Q: The target is a tetratricopeptide repeat protein from Bacteroidales: MKERIRNLLSTERADEAIAELDAFRNAGGSMDDELFYLLGNAWRKKGNWQMAMNNYLEAVHLNPGSPAQQALDIANEILDFYNKDMYNQ

The starting design is a 71-residue minibinder: LEEQVRRFGERYNLDERERRLYMALLIRARDFALRTAEGPGEAERIFDDLAENIELLMGELAEEKARRAAQ

Predicted structure:
Amino acid sequence: MKERIRNLLSTERADEAIAELDAFRNAGGSMDDELFYLLGNAWRKKGNWQMAMNNYLEAVHLNPGSPAQQALDIANEILDFYNKDMYNQ
Amino acid sequence: LEEQVRRFGERYNLDERERRLYMALLIRARDFALRTAEGPGEAERIFDDLAENIELLMGELAEEKARRAAQ
């Protein structure tokens, strides 16, 4: 399943990856940190940064060593940078 | 990395501070990927994921900045 999700994301099929992960969860599947990371990546490709960051947070909660922690730190740093830049200080 | 920063900066008309941020984040992403991965394939995947995160978010916000400047 994880490798198939990675392939969907690499071929610009983020909608299918999200649908598959949602179906897995709805069927009672247990989401581990890697699945949350992949779901976050899928939402990132769709441009929904709020959903991406929410899923990255879940991944980090389950595994502090997840690459999702770096993804979160980087995203927050970019957001902070542009927030300060837009304030005309 | 420098060529990548130059191309991205030209595409989105990034100023010096934005280009410096982009470079710093790419270096951090590369170092994290190399430190974390158990092999070169995994390192490439981790870096590609993080690099794409950086490019998509910075590109979106740089375009928003340019759009607001034109208003």
């Amino acid at each position: 399943m994880k490798e198939r999700i990675r392939n969907l994301l690499s071929t610009e099929r983020a909608d299918e990856a999200i649908a598959e992960l949602d179906a897995f969860r709805n069927a009672g599947g247990s989401m581990d940190d890697e699945l949350f990371y992949l779901l976050g990546n899928a939402w990132r490709k769709k441009g929904n940064w709020q959903m991406a960051m929410n899923n990255y947070l879940e991944a980090v909660h389950l595994n502090p060593g997840s690459p999702a922690q770096q993804a979160l730190d980087i995203a927050n740093e970019i957001l902070d940078f542009y927030n300060k830049d837009m304030y005309n200080q | 990395l420098e060529e990548q920063v130059r191309r991205f900066g030209e595409r989105y008309n990034l100023d010096e501070r934005e280009r410096r941020l982009y470079m710093a984040l790419l270096i951090r992403a590369r170092d994290f990927a190399l430190r974390t991965a158990e092999g070169p394939g995994e390192a490439e995947r981790i870096f590609d994921d993080l690099a794409e995160n950086i490019e998509l978010l910075m590109g979106e916000l740089a375009e928003e900045k340019a759009r607001r400047a034109a208003q």

A: All structures and effects on binding discussed here are computed predictions, not measurements.

Q: The first mutant is Phe32Leu/Glu52Tyr. Phe32, on binder helix 2, rests against the target's Pro67 and Gln70, while Glu52, on helix 3, forms salt bridges with the target's Arg44 and Lys45. Should we consider this a downgrade?

A: Yes, a predicted downgrade. Leu32 keeps the same partners, but Tyr52 only leans on the target's Lys45. The lost charge pairing is the likelier cause, though the changes come together. The starting design remains the template, meaning the best design so far, on which each mutant is built.

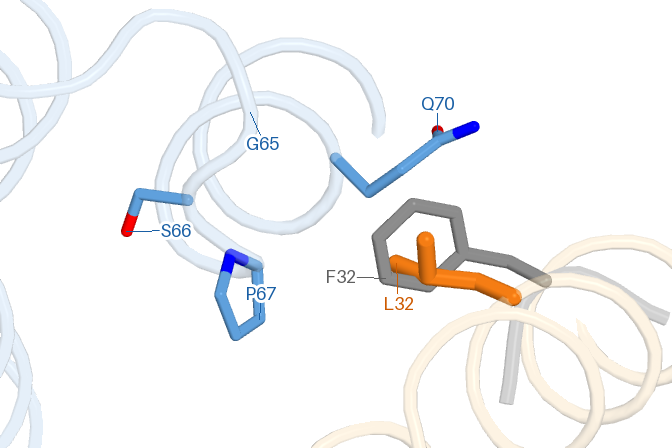
Phe32Leu is shown with the old side chain in gray, the new one in orange, and target residues Gly65, Ser66, Pro67 and Gln70 in blue. Each close-up shows one of several predicted models, with close polar atoms joined by dashes; the text goes by what most predictions agree on, which may be fewer bonds.

Q: Asp49Tyr/Glu52Gln replaces that same glutamate and helix 3's Asp49, which hydrogen-bonds to the target's Tyr37 and Asn41. Does it cost us any binding?

A: Yes, a great deal of predicted binding is lost. The binder can no longer be placed reliably, so its new contacts are unknown. Tyrosine may be too bulky here, and removing both negative charges near the target's Arg44 and Lys45 may add to the harm.

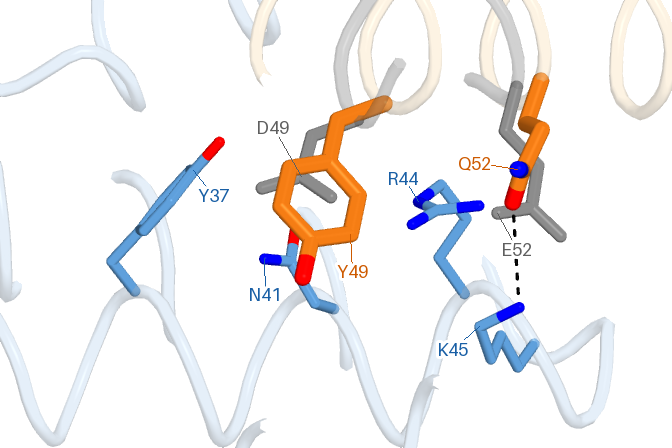
Asp49Tyr/Glu52Gln is shown beside target residues Tyr37, Asn41, Arg44 and Lys45.

Q: Phe32Arg/Asp49Arg puts arginines at the positions facing the target's Pro67 and Tyr37. Does that push affinity up or down?

A: Far down, in the prediction. Again there is no dependable bound arrangement to inspect. Plausibly, a long, positive side chain at binder position 49 crowds the site and repels the target's Arg44, but Arg32 could contribute too.

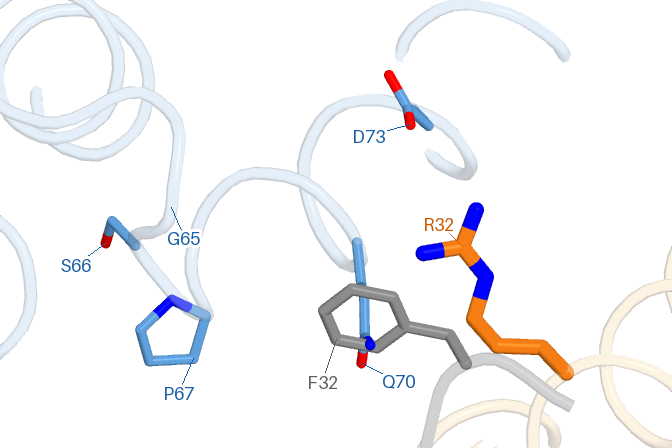
Phe32Arg is shown near target residues Pro67, Gln70 and Asp73.

Q: Leu21, on binder helix 2, touches the target's Phe81. Does Leu21Phe give better affinity than the template has?

A: No, predicted affinity is about equal, and the template keeps leucine. The ring reaches the target's Glu77 and Ile78 as well as Phe81. There seems to be room for it, but extra contact brings no clear benefit.

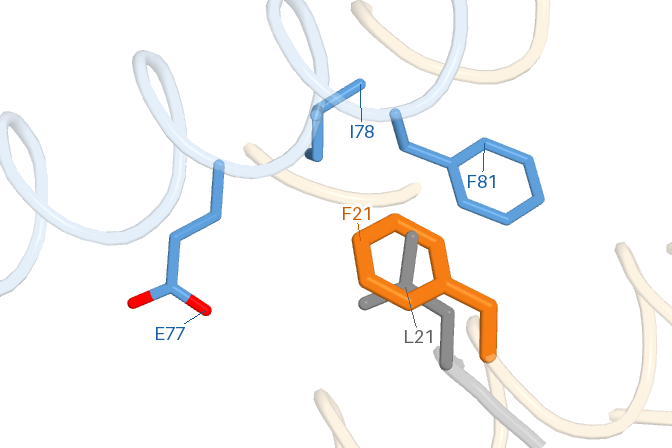
Leu21Phe is shown with target residues Glu77, Ile78 and Phe81.

Q: Phe32Asp/Gly59Ala replaces the ring lying against the target's Pro67 and Gln70, plus a helix 3 glycine with no lasting target contact. Is this mutant a downgrade?

A: No, a predicted upgrade, and it becomes the template. Asp32 touches only the target's Gln70, and Ala59 has no regular partner. Elsewhere, binder Thr36 meets target Pro67, binder Leu50 reaches target Ile74, and binder Asp49 gains a salt bridge to target Arg44. The smaller residue at 32 may let the binder settle differently, and alanine may steady the helix, but neither change can be credited alone.

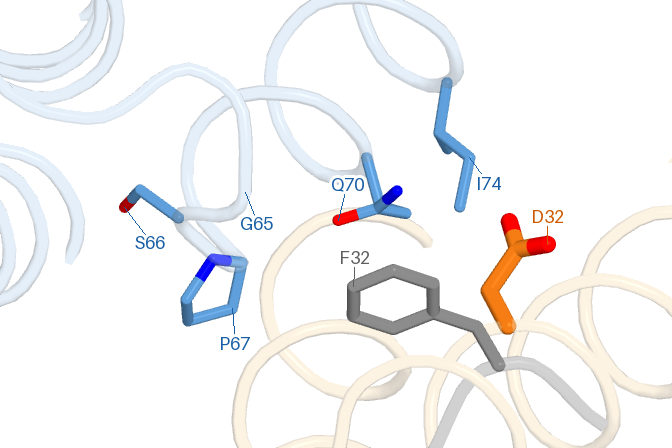
Phe32Asp is shown near target residues Pro67, Gln70 and Ile74.

Q: On binder helix 2, Arg17 lies against the target's Phe81 and pairs with its Asp85. On helix 3, Ile46 touches the target's Pro67. Does Arg17Ile/Ile46Glu cost us anything?

A: Yes, binding is predicted to weaken. Ile17 still touches target Phe81 and Glu46 still touches target Pro67, but the salt bridge from position 17 is gone. That loss, or placing a charge against a nonpolar proline ring, could explain the decline.

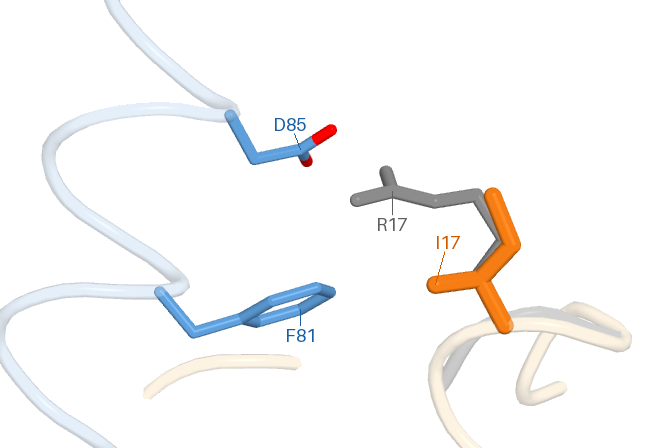
Arg17Ile is shown with target residues Phe81 and Asp85.

Q: Leu57, on binder helix 3, sits among the target's Trp49, Ala75 and Ile78. Which way does Leu57Val move affinity?

A: Sharply down, as modelled. Valine keeps the target's Trp49 and Ile78 but no longer reaches Ala75. It probably underfills this hydrophobic patch, and its branching next to the backbone suits a helix less well.

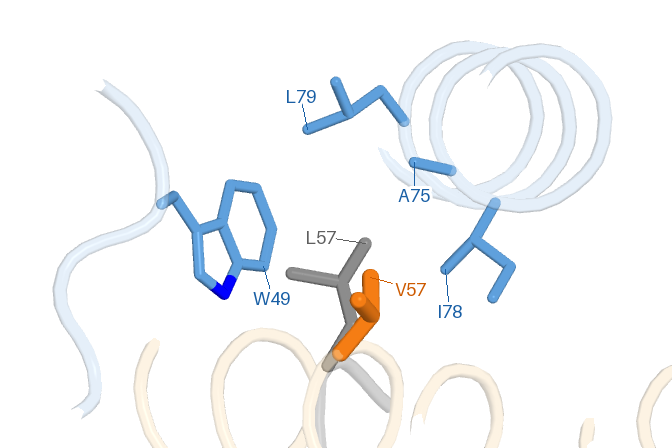
Leu57Val is shown among target residues Trp49, Ala75, Ile78 and Leu79.

Q: Does Leu57Pro, replacing the same leucine in that patch, give better affinity than the template?

A: No, much poorer predicted affinity. Proline also misses the target's Ala75, and more distant binder contacts with target Pro67 disappear. Lacking a backbone amide hydrogen, proline likely distorts helix 3 besides leaving space unfilled.

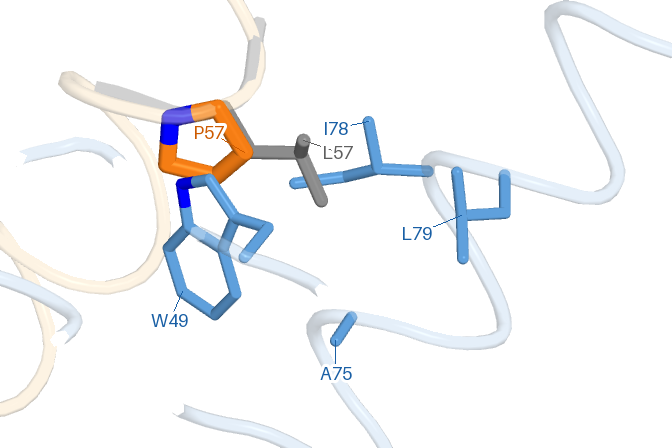
Leu57Pro is shown among target residues Trp49, Ala75, Ile78 and Leu79.

Q: Thr36, on binder helix 2, rests on the target's Pro67. Should Thr36Lys count as a downgrade?

A: Yes, the prediction makes it a downgrade. Lysine hydrogen-bonds to the backbone of the target's Gly65 and touches Gln70, but leaves Pro67. Binder Asp49 also loses its salt bridge to target Arg44. A hydrogen bond from a long, flexible side chain may not repay those losses.

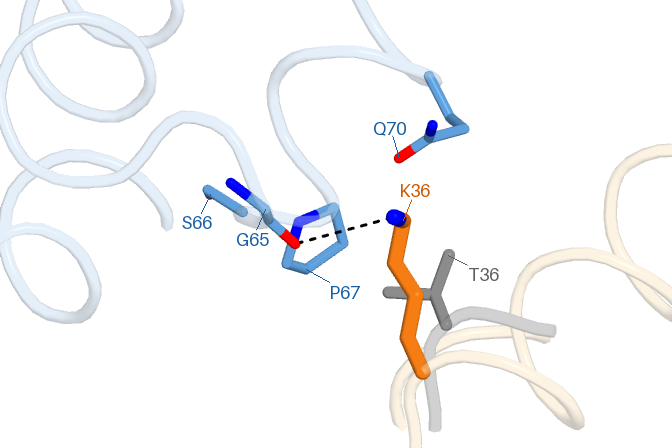
Thr36Lys is shown beside target residues Gly65, Ser66, Pro67 and Gln70.

Q: Glu60, on binder helix 3, hydrogen-bonds to the target's Trp49. Is there a cost to Glu60Gly?

A: Yes, computed binding is lost to a clear degree. Glycine has no side chain to accept that bond and makes no consistent target contact. Its flexibility may also loosen the helix.

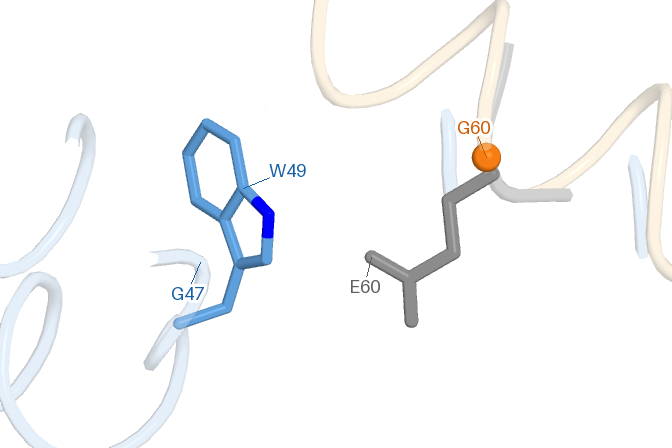
Glu60Gly is shown with target residues Gly47 and Trp49.

Q: Leu50, also on binder helix 3, fits against the target's Gln70, Ala71 and Ile74. Does Leu50Phe send affinity up or down?

A: Down by a large margin, according to the prediction. The ring keeps those partners and adds target Pro67, but binder Thr36 and Ile46 lose that proline, and binder Asp49 loses its hydrogen bond to target Tyr37. The larger side chain seems to wedge its neighbors away.

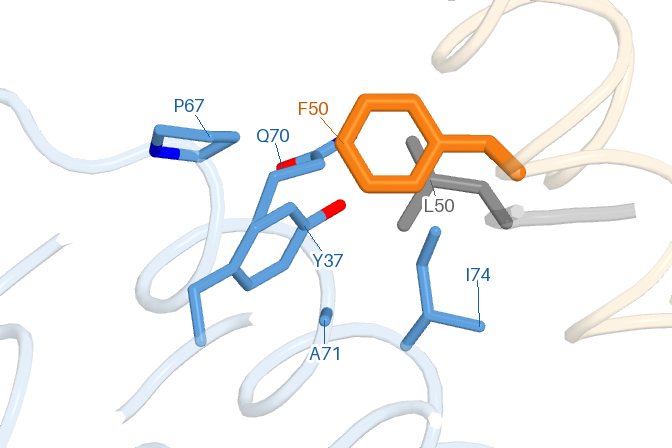
Leu50Phe is shown with target residues Tyr37, Pro67, Gln70, Ala71 and Ile74.

Q: Asn53, in the middle of binder helix 3, hydrogen-bonds to the target's Arg44 and Tyr56 and touches its Trp49. Does Asn53Leu improve on the template's affinity?

A: Yes, predicted affinity is better, and this mutant becomes the template. Leucine gives up the hydrogen bonds and nestles against the target's Arg44 and Ala71, while binder Leu56 picks up target Gly47 and Trp49. This partly nonpolar site probably favors leucine because asparagine's hydrogen bonds do little more than replace those it would make with water.

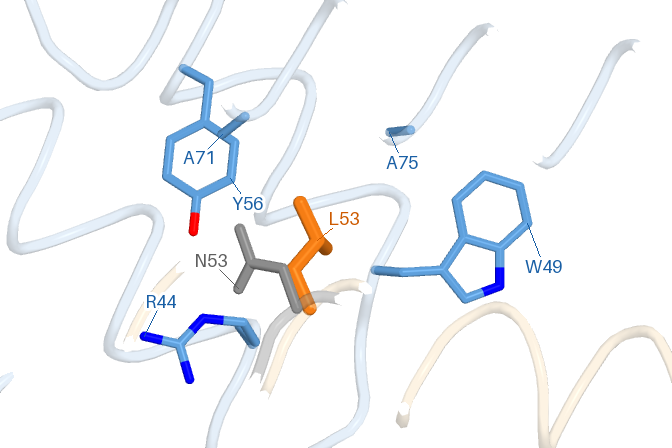
Asn53Leu is shown among target residues Arg44, Trp49, Tyr56, Ala71 and Ala75.

Q: Leu53Phe/Leu57Tyr enlarges both that leucine and the one touching the target's Trp49, Ala75 and Ile78. Is it a downgrade from the template?

A: Yes, a large predicted downgrade. Phe53 spreads onto more of the target, including Met53, Tyr56 and Ile74, and Tyr57 keeps the old partners. However, binder Arg28 loses target Ile74, and binder Ile54 loses target Ile78. Rings one helical turn apart may overfill the site, though either could be mainly responsible.

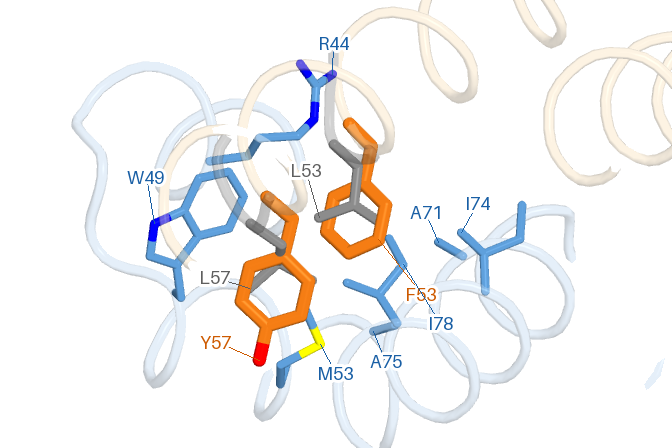
Leu53Phe/Leu57Tyr is shown with target residues Arg44, Trp49, Met53, Ala71, Ile74, Ala75 and Ile78.

Q: Gln4Ile/Ala24Arg alters positions on binder helices 1 and 2, neither in regular contact with the target. Does it cost any binding?

A: No, it gains predicted binding, and both changes enter the template. Arg24 forms a salt bridge with target Glu77, and binder Arg28 gains one with target Asp73. Matching this acidic stretch is a plausible reason. Ile4 still has no steady target partner, but an indirect contribution cannot be excluded.

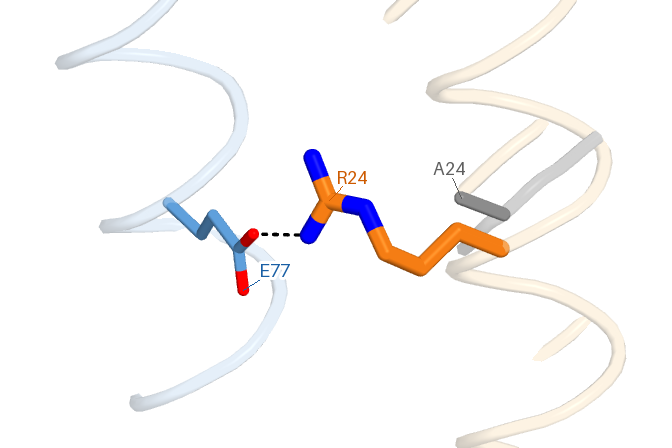
Ala24Arg is shown with target residue Glu77.

Q: Binder Asp49 still hydrogen-bonds to the target's Tyr37 and Asn41. Does Asp49Ala push affinity up or down?

A: Neither direction, it seems from the prediction, so the template keeps aspartate. Alanine loses those bonds, while its backbone hydrogen-bonds to target Arg44. The aspartate looks dispensable in this template, suggesting that the earlier tyrosine and arginine mutants suffer from what they introduce, or from their accompanying changes.

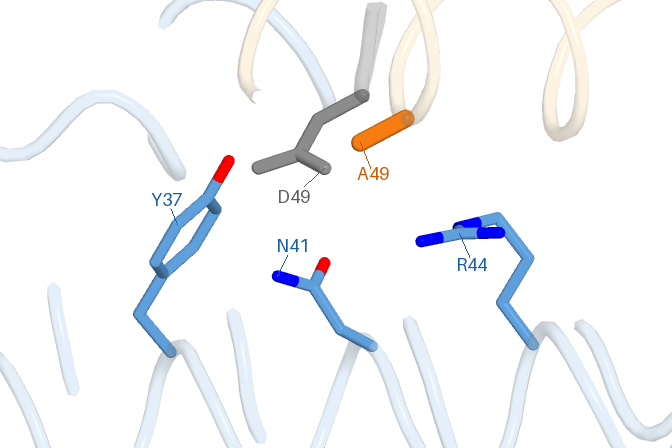
Asp49Ala is shown beside target residues Tyr37, Asn41 and Arg44.

Q: Leu14, in a binder loop, just grazes the target's Tyr82, while Leu25, on helix 2, covers the target's Ile74 and Ile78. Does Leu14Met/Leu25Lys give better affinity?

A: No, modelled affinity is poorer. Met14 stays at the fringe. Lys25 retains both isoleucines and pairs with target Glu77, but binder Arg24 loses its own bridge to that residue. The mutant appears merely to trade salt bridges while bringing a charge onto a hydrophobic surface, although Met14 may play a part.

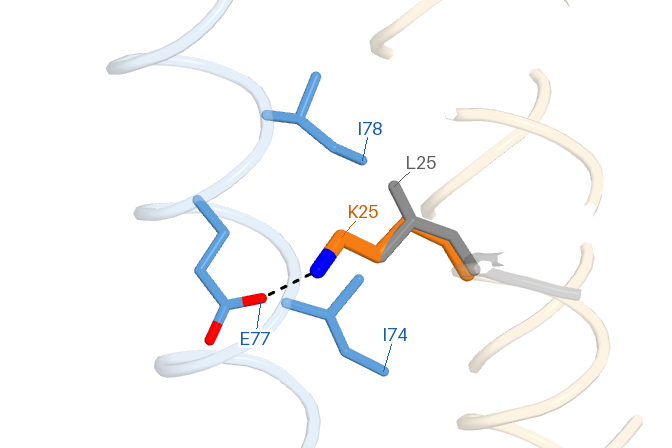
Leu25Lys is shown with target residues Ile74, Glu77 and Ile78.

Q: Arg28, on binder helix 2, pairs with the target's Asp73 and Glu77 and touches its Ile74. Ile54, on helix 3, presses on the target's Ile74 and Ile78. Should we regard Arg28Ile/Ile54Ala as a downgrade?

A: Yes, a severe one in the prediction. Ile28 only brushes target Gln70, and Ala54 hardly reaches the target's isoleucines. Losing salt bridges and hydrophobic contact together probably explains it, though their shares cannot be separated.

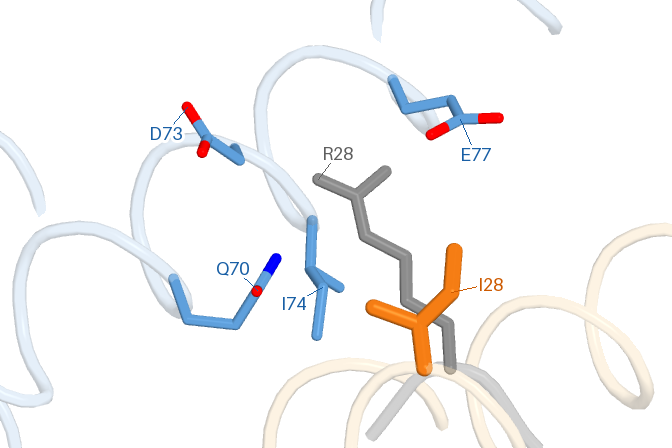
Arg28Ile is shown near target residues Gln70, Asp73, Ile74 and Glu77.

Q: Which design comes out best overall?

A: The template carrying Gln4Ile/Ala24Arg/Phe32Asp/Asn53Leu/Gly59Ala, which has a confidently modelled interface and is predicted to bind far better than the start: LEEIVRRFGERYNLDERERRLYMRLLIRARDDALRTAEGPGEAERIFDDLAELIELLMAELAEEKARRAAQ

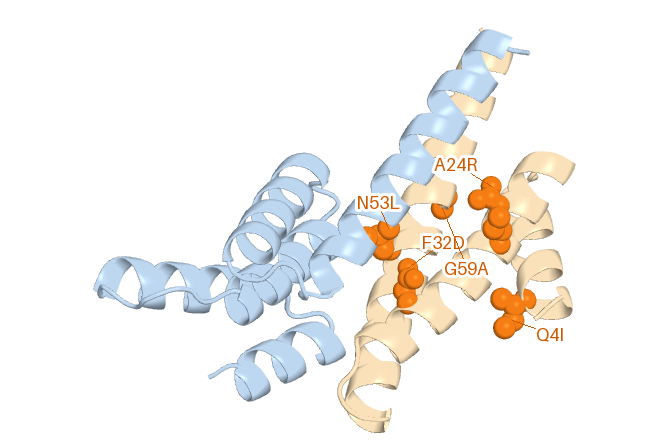
The whole final complex is shown with the target in pale blue, the binder in pale orange, and the side chains that differ from the start as orange spheres.

Q: What does this target want from a binder?

A: The predictions favor a core of medium-sized aliphatic side chains. Binder Leu25, Leu50, Leu53, Ile54 and Leu57 cover the target's Trp49, Ala71, Ile74, Ala75 and Ile78. Fit seems to matter more than bulk: leucine beats asparagine at 53, phenylalanine at 50, and valine or proline at 57.

Around that core, they favor complementary polar groups: binder Arg24 and Arg28 facing target Glu77 and Asp73, binder Arg17 facing target Asp85, and binder Glu52 facing target Arg44 and Lys45, although this evidence comes from paired changes. Single changes support keeping binder Glu60 beside target Trp49 and binder Thr36 on target Pro67. Binder position 21 accepts leucine or phenylalanine, and 49 accepts aspartate or alanine.

They argue against shrinking or overfilling the core, and against putting proline or glycine at contact positions in helix 3. Less certainly, they also disfavor a charge at binder position 25 and large side chains at 49.